Interviewer: The target is a Legionella sensory histidine kinase/response regulator, possibly a single domain of it: MIHPLHVLVVEDTLIAQMVAKAQLAKLGCLVDIASNGRIALEKTRLHSYDLILMDIGLGDGPDGFEVTSLIKKQSPINRNTPIIAVTAHGGRDYVEKAIAVGMEKYFNKPFTPANVKEVIHYLQHKSSLAVENE

The starting design is a 78-residue minibinder: MEEVIRELIDFLNMAYRGGDLRTVIDIFRGVFYGEIRAVERGESSGPKAHLPELSDAEAVRFIRQLLRIVDEFEKLLQ

A model of the two together, with the target as the first chain:
């Protein structure tokens, strides 16, 4: 029996929310949605997650970099939760900011089925490394 | 709502250019039909949860509009 991964998707657009939720649920994940940074902060205060997918370009309120920084400072139950950026923007400055706030990986939109599989594979190797090494 | 339609079209165009259009269409159909059924069962996880100003009927109509867009993109695969 595998334990389902609990994933928080922080995304302010309906299409991206629906796609991410559908793809993650198809792979057996339990998915929560936060439609803005304030909701993401509230949910991470109350729940621990195995993964947080963070849209950098959140609309009103704190952006994904700010939200990530606040989660790491204010949510002890998610201090070590991997946070992966998903954004329509690219470039060195965005990558440097992602590293500075402690994000694990950075993907451009659209978040594709291949990206979803890559993320889940990364998490499975990270969390089950001892099993494979034995 | 117009922004959501534009985002869907942009996503489908990117999938077409990347050679993934069939896969993405299948995903969208599953997602959109699933959301319609969820709304009809009184489950509030779909578009109504993200667009709370819409009634259930308005939400279903909107999702069916999105499905028509997906159908038009599928014609590109013929």
């Amino acid at each position: 029996m595998i334990h389902p991964l609990h994933v928080l998707v922080v995304e302010d657009t309906l299409i991206a929310q629906m796609v991410a939720k559908a793809q993650l649920a198809k792979l057996g994940c339990l998915v929560d949605i936060a439609s803005n940074g304030r909701i993401a902060l509230e949910k991470t205060r109350l729940h621990s997650y195995d993964l947080i997918l963070m849209d950098i370009g959140l609309g009103d309120g704190p952006d994904g970099f700010e939200v990530t920084s606040l989660i790491k400072k204010q949510s002890p139950i998610n201090r070590n939760t991997p946070i992966i950026a998903v954004t329509a923007h690219g470039g060195r400055d965005y990558v440097e900011k992602a590293i500075a706030v402690g994000m694990e990986k950075y993907f451009n939109k659209p978040f594709t089925p291949a990206n979803v599989k890559e993320v889940i594979h990364y998490l499975q190797h990270k969390s089950s490394l001892a099993v494979e090494n034995e | 709502m117009e922004e959501v339609i534009r985002e869907l079209i942009d996503f489908l165009n990117m999938a077409y250019r990347g050679g993934d259009l069939r896969t993405v269409i299948d995903i969208f159909r599953g997602v959109f039909y699933g959301e319609i059924r969820a709304v009809e069962r009184g489950e509030s996880s779909g578009p109504k949860a993200h667009l709370p100003e819409l009634s259930d009927a308005e939400a279903v109509r909107f999702i069916r509009q999105l499905l028509r867009i997906v159908d038009e993109f599928e014609k590109l695969l013929q």

Where do they meet?

Designer: Mainly along a largely hydrophobic target helix bearing L14, I15, M18 and V19, and at the target's loop residue P110. Binder helices 1 and 2 supply most contacts. All structures and binding effects here are inferred by computation rather than measured. Each mutant is compared with the parent sequence, meaning the best design so far.

Interviewer: True or false: L66A costs the binder some binding.

Designer: False; predicted binding is retained. In helix 4, L66 only grazes target I15, so alanine has little to lose. Binder V31 also leaves target A22, without apparent cost. The parent sequence stays.

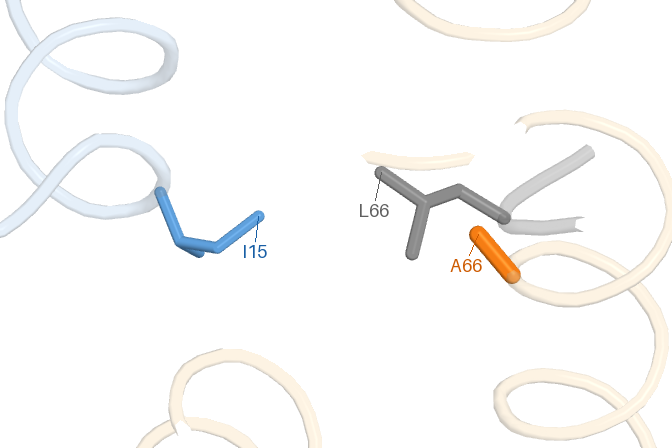
L66A near target I15, with the old side chain gray, the new one orange and target residues blue. Each close-up shows one of several predicted models, with close polar atoms joined by dashes; the text goes by what most predictions agree on, which may be fewer bonds.

Interviewer: Good or bad for binding: E7Q with V24L?

Designer: Neither, as modelled, so they are not kept. In helix 1, Q7 still rests on target T13 and I15 and adds hydrogen bonds to the backbone of L14 and I15. Position 24, in helix 2, makes no lasting contact either way. The added bonds bring no evident net gain.

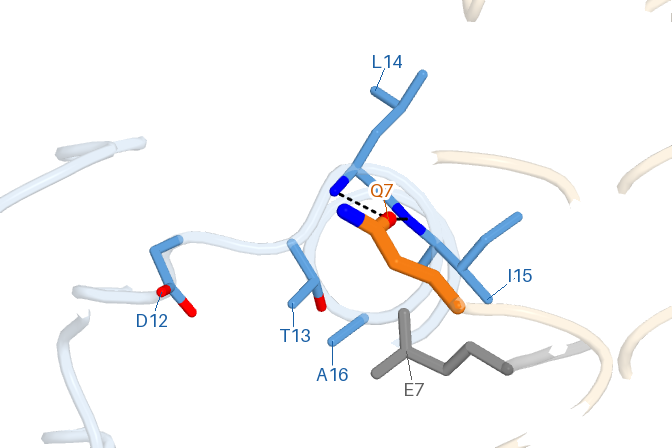
E7Q beside target T13, L14 and I15.

Interviewer: Does H50E do anything at all?

Designer: Not really; it is predicted to be neutral and is left out. This helix 3 position keeps touching target L14 but loses its hydrogen bond to Q17, suggesting that bond contributes little.

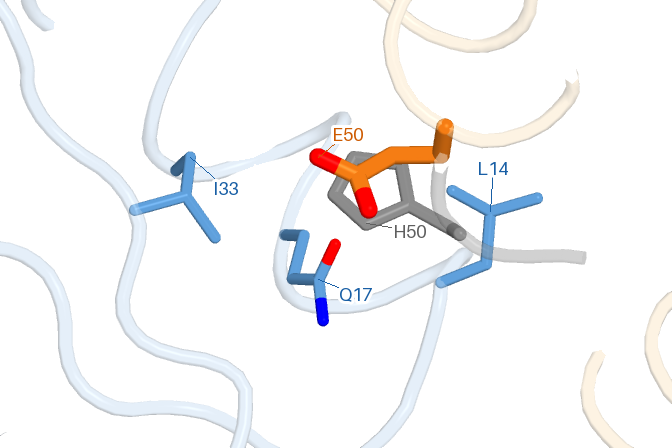
H50E with target L14, Q17 and I33.

Interviewer: Briefly, what is the expected effect of E7Y with L8F?

Designer: Diminished binding. Both original helix 1 residues lie against target I15, and the mutant has no reliable bound arrangement. Two aromatic rings may crowd that spot, though neither can be blamed separately.

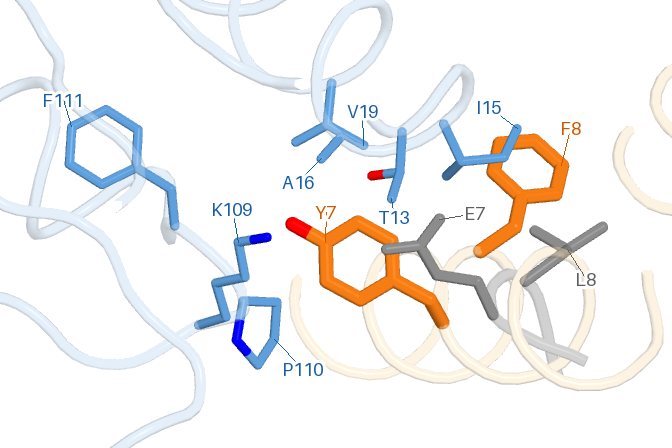
E7Y and L8F near target T13, I15 and P110.

Interviewer: What consequence does I27N with F32K have?

Designer: Predicted binding becomes far weaker. In helix 2, I27 meets target Q23 and F32 meets target M18. The mutant cannot be placed with confidence; polar and charged replacements probably remove useful hydrophobic packing.

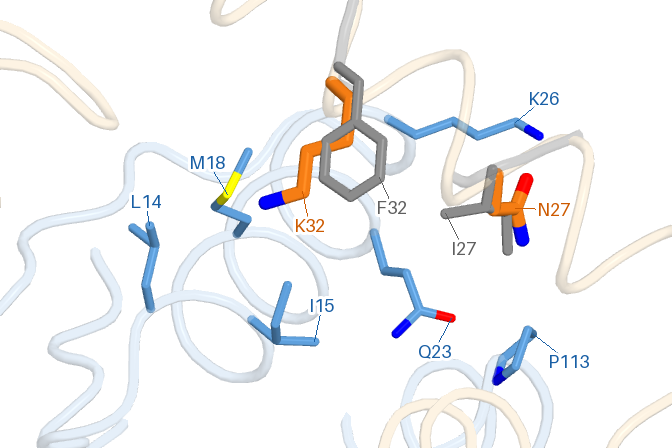
I27N and F32K, laid onto the earlier design's pose, near target M18 and Q23.

Interviewer: Does E7R enhance binding?

Designer: No, it sharply reduces predicted binding. E7 sits against target T13 and I15, at the start of a helix, where exposed backbone amides generally welcome hydrogen-bond acceptors. Glutamate and glutamine can accept, whereas long, positive arginine cannot. That remains an inference, since the mutant's placement is uncertain.

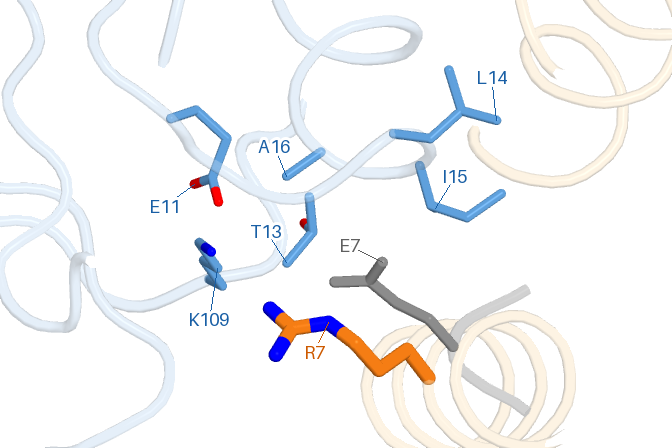
E7R with target T13, L14, I15 and K109.

Interviewer: True or false: G18S with G46M costs binding.

Designer: False; it gains predicted binding. Neither glycine has a steady target contact. Now M46, in helix 3, lies across target L14, Q17 and M18, while S18, in helix 1, just brushes target P110. Binder D20 and P47 also pick up target P110 and M18, respectively. Methionine's flexible hydrophobic chain plausibly helps, but its effect is not isolated. Both mutations enter the parent sequence.

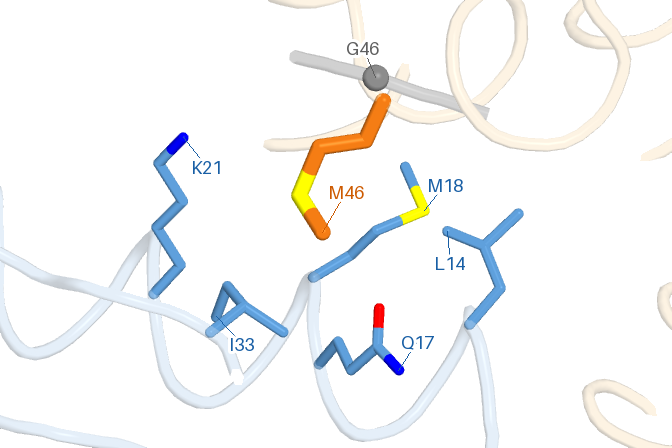
G46M beside target L14, Q17 and M18.

Interviewer: Good or bad: V4M with D20S?

Designer: Bad, by prediction. In helix 1, V4 touches target L14 and I15, but methionine keeps only L14. In helix 2, serine scarcely reaches target P110, where D20 rests. Binder M46 also loses target Q17. Either mutation could be responsible.

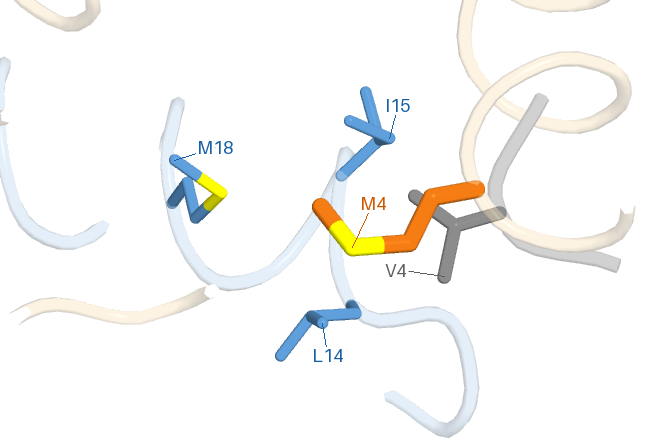
V4M with target L14, I15 and M18.

Interviewer: Does V24A do anything to binding?

Designer: Yes, it weakens modelled binding. In this parent sequence V24 touches target P110, and alanine falls short. Binder M14 also loses target K109 and P110, so bulk at position 24 may help seat the binder against that loop.

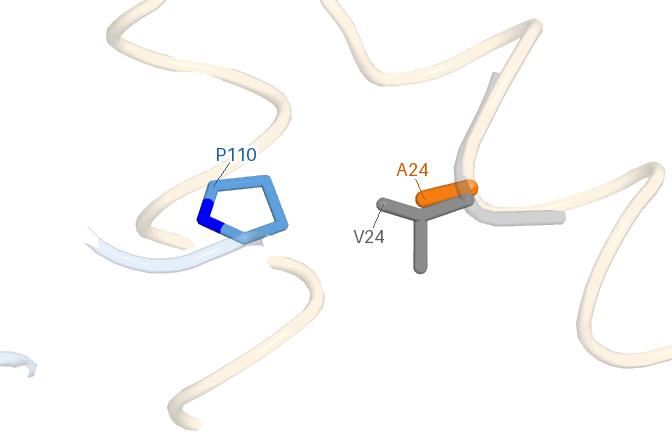
V24A near target P110.

Interviewer: In short, what should F32V with H50D do?

Designer: It is expected to diminish binding. F32 covers target I15 and M18, whereas valine hardly reaches M18. D50 retains histidine's contact with target L14. With H50E tolerated earlier, the missing ring is the likelier cause, though unproven.

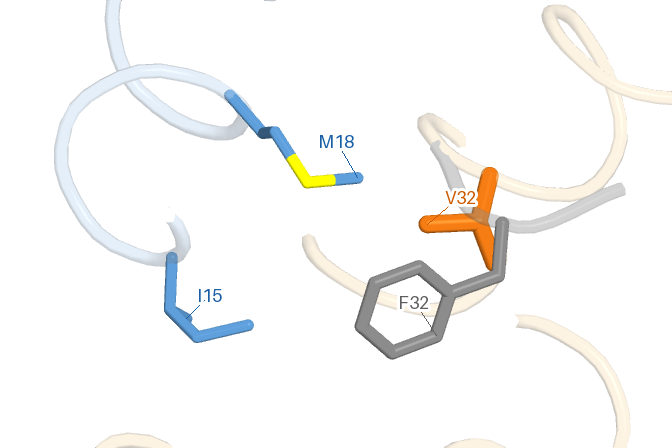
F32V beside target I15 and M18.

Interviewer: What follows from F11Y with F28R?

Designer: Computed binding becomes much weaker, with no dependable pose. F11, in helix 1, contacts target I15, A16, V19 and P110, while F28, in helix 2, covers I15 and V19. Burying arginine's charge there would probably be costly, but this pair cannot separate the two effects.

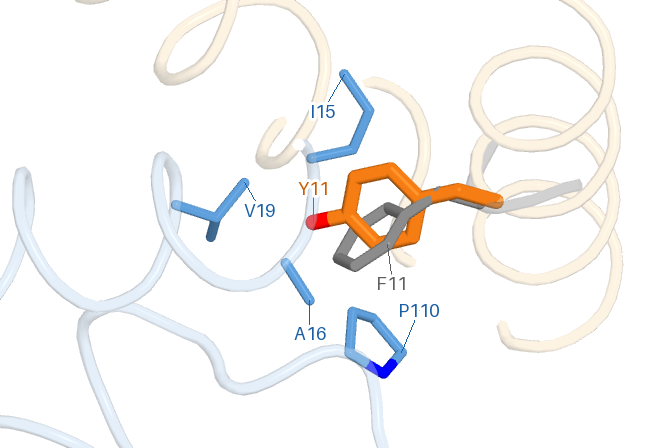
F11Y, laid onto the earlier design's pose, with target I15, A16, V19 and P110.

Interviewer: Does E7T with V31Y enhance binding?

Designer: No, predicted binding falls steeply. Here E7 hydrogen-bonds to the backbone of target L14, and V31, in helix 2, touches target M18. Threonine may be too short and tyrosine too bulky, but the mutant's geometry is too uncertain to tell.

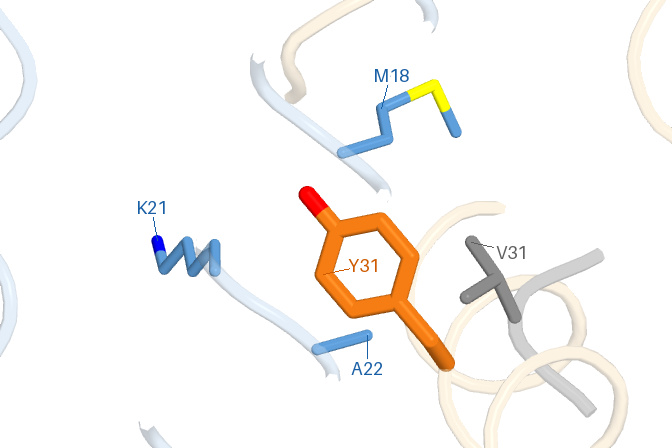
V31Y near target M18, K21 and A22.

Interviewer: True or false: L8I with M46L costs binding.

Designer: True, some predicted binding is lost. Position 8 still touches target I15, while L46 keeps target Q17 and M18 but loses L14. Branched leucine may lack methionine's reach, although isoleucine could also disturb helix 1, where F11 loses target A16.

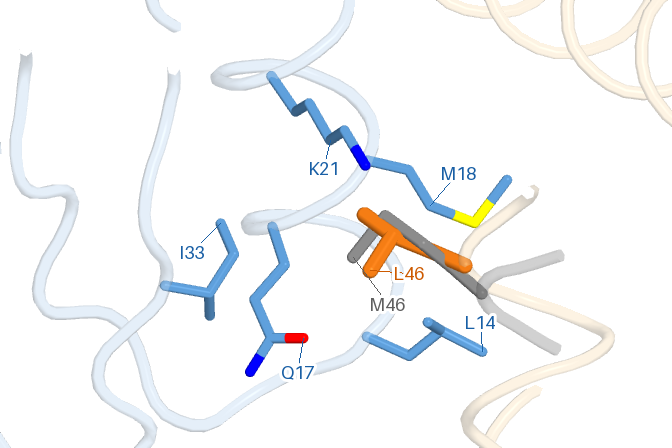
M46L with target L14, Q17 and M18.

Interviewer: Is V4W good or bad?

Designer: Very bad, in the prediction. Like methionine, tryptophan keeps target L14 and loses I15. Binder F11 also leaves target V19, and binder M14 and D20 leave target P110. The large ring seems to shift the binder out of place.

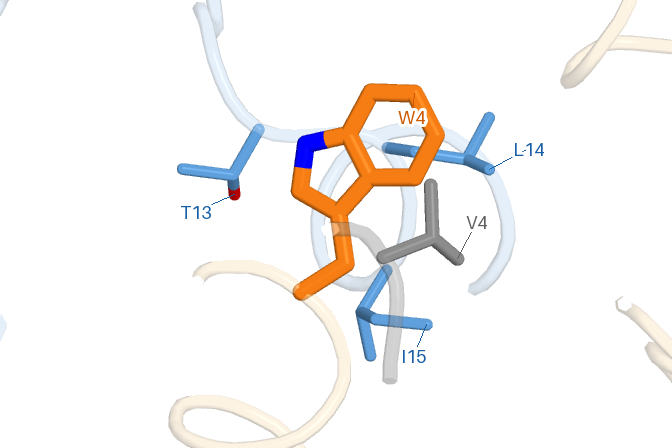
V4W beside target T13, L14 and I15.

Interviewer: Does V24L do anything by itself?

Designer: Yes, it strengthens predicted binding and joins the parent sequence. Leucine trades valine's contact with target P110 for V19, plausibly reaching further into the hydrophobic patch. Its earlier neutral showing comes with E7Q and a different parent sequence, so context appears to matter.

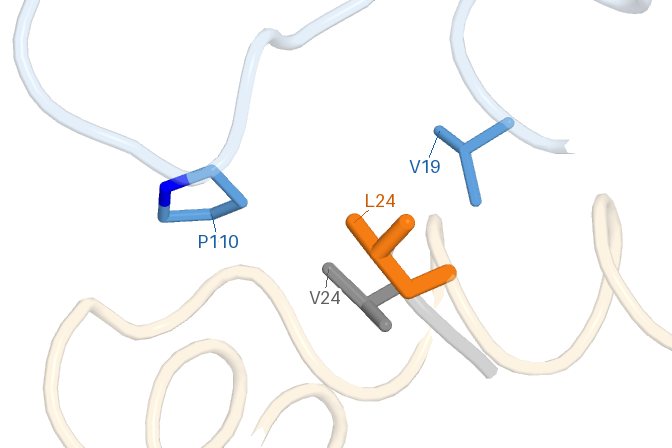
V24L with target V19 and P110.

Interviewer: What is the short answer on F28Y with F32Y?

Designer: Greatly diminished binding is expected. Together the phenylalanines cover target I15, M18 and V19. No trustworthy pose emerges for the tyrosines, whose hydroxyls may be buried without hydrogen-bond partners.

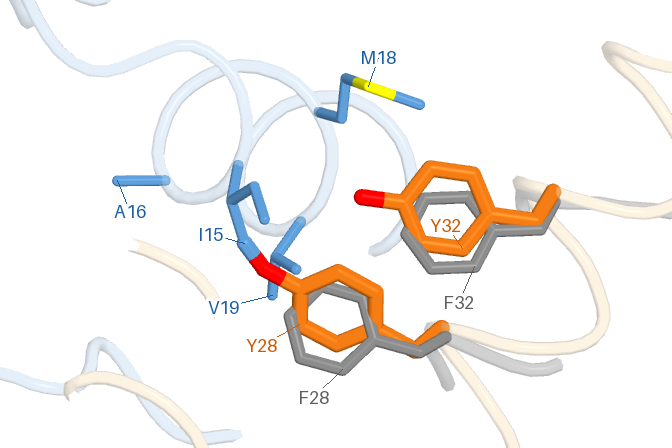
F28Y and F32Y near target I15, M18 and V19.

Interviewer: What consequence does F11Y with P47I have?

Designer: Predicted binding becomes far stronger, and both are kept. Y11 retains phenylalanine's contacts, adds target K109 and hydrogen-bonds to the backbone of target F111. In helix 3, I47 touches target M18 as proline does. Binder M14 and A15 also gain target A88 and P110, respectively. A hydroxyl with a partner is an attractive explanation, but P47I may contribute. This also points toward F28R as the trouble in the earlier F11Y pairing.

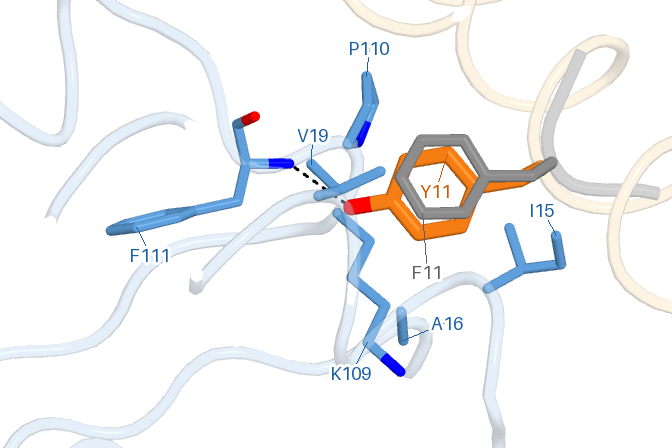
F11Y with target I15, V19, K109, P110 and F111.

Interviewer: Which design ranks best overall?

Designer: The one carrying F11Y, G18S, V24L, G46M and P47I, predicted to bind far better than the start, with a confidently modelled interface: MEEVIRELIDYLNMAYRSGDLRTLIDIFRGVFYGEIRAVERGESSMIKAHLPELSDAEAVRFIRQLLRIVDEFEKLLQ

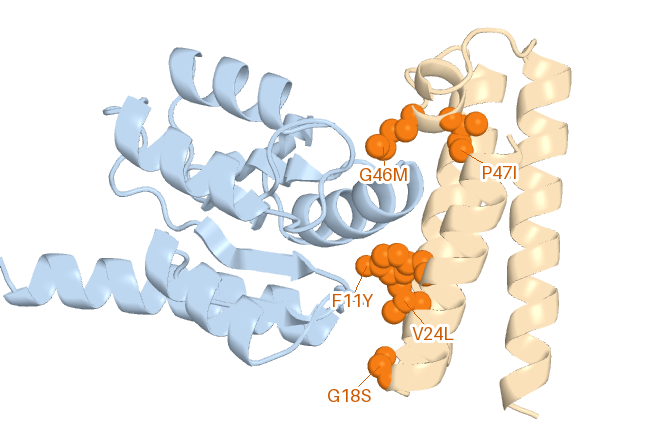
The whole final complex, target pale blue and binder pale orange, with side chains that differ from the start as orange spheres.

Interviewer: What does this target want from a binder?

Designer: The predictions favor closely fitted hydrophobic cover over target L14, I15, M18 and V19. On the binder, that means compact valines at 4 and 31, leucines at 8 and 24, phenylalanines at 28 and 32, methionine at 46 and isoleucine at 47, though several of these preferences rest on paired mutations.

They also favor polar groups where the target backbone offers partners: an acceptor such as glutamate at binder position 7, and tyrosine at 11, reaching target F111. Binder positions 50 and 66 appear more forgiving. The predictions argue against bulk at 4, arginine at 7, shrinking 24, and charges or hydroxyls at 28 and 32.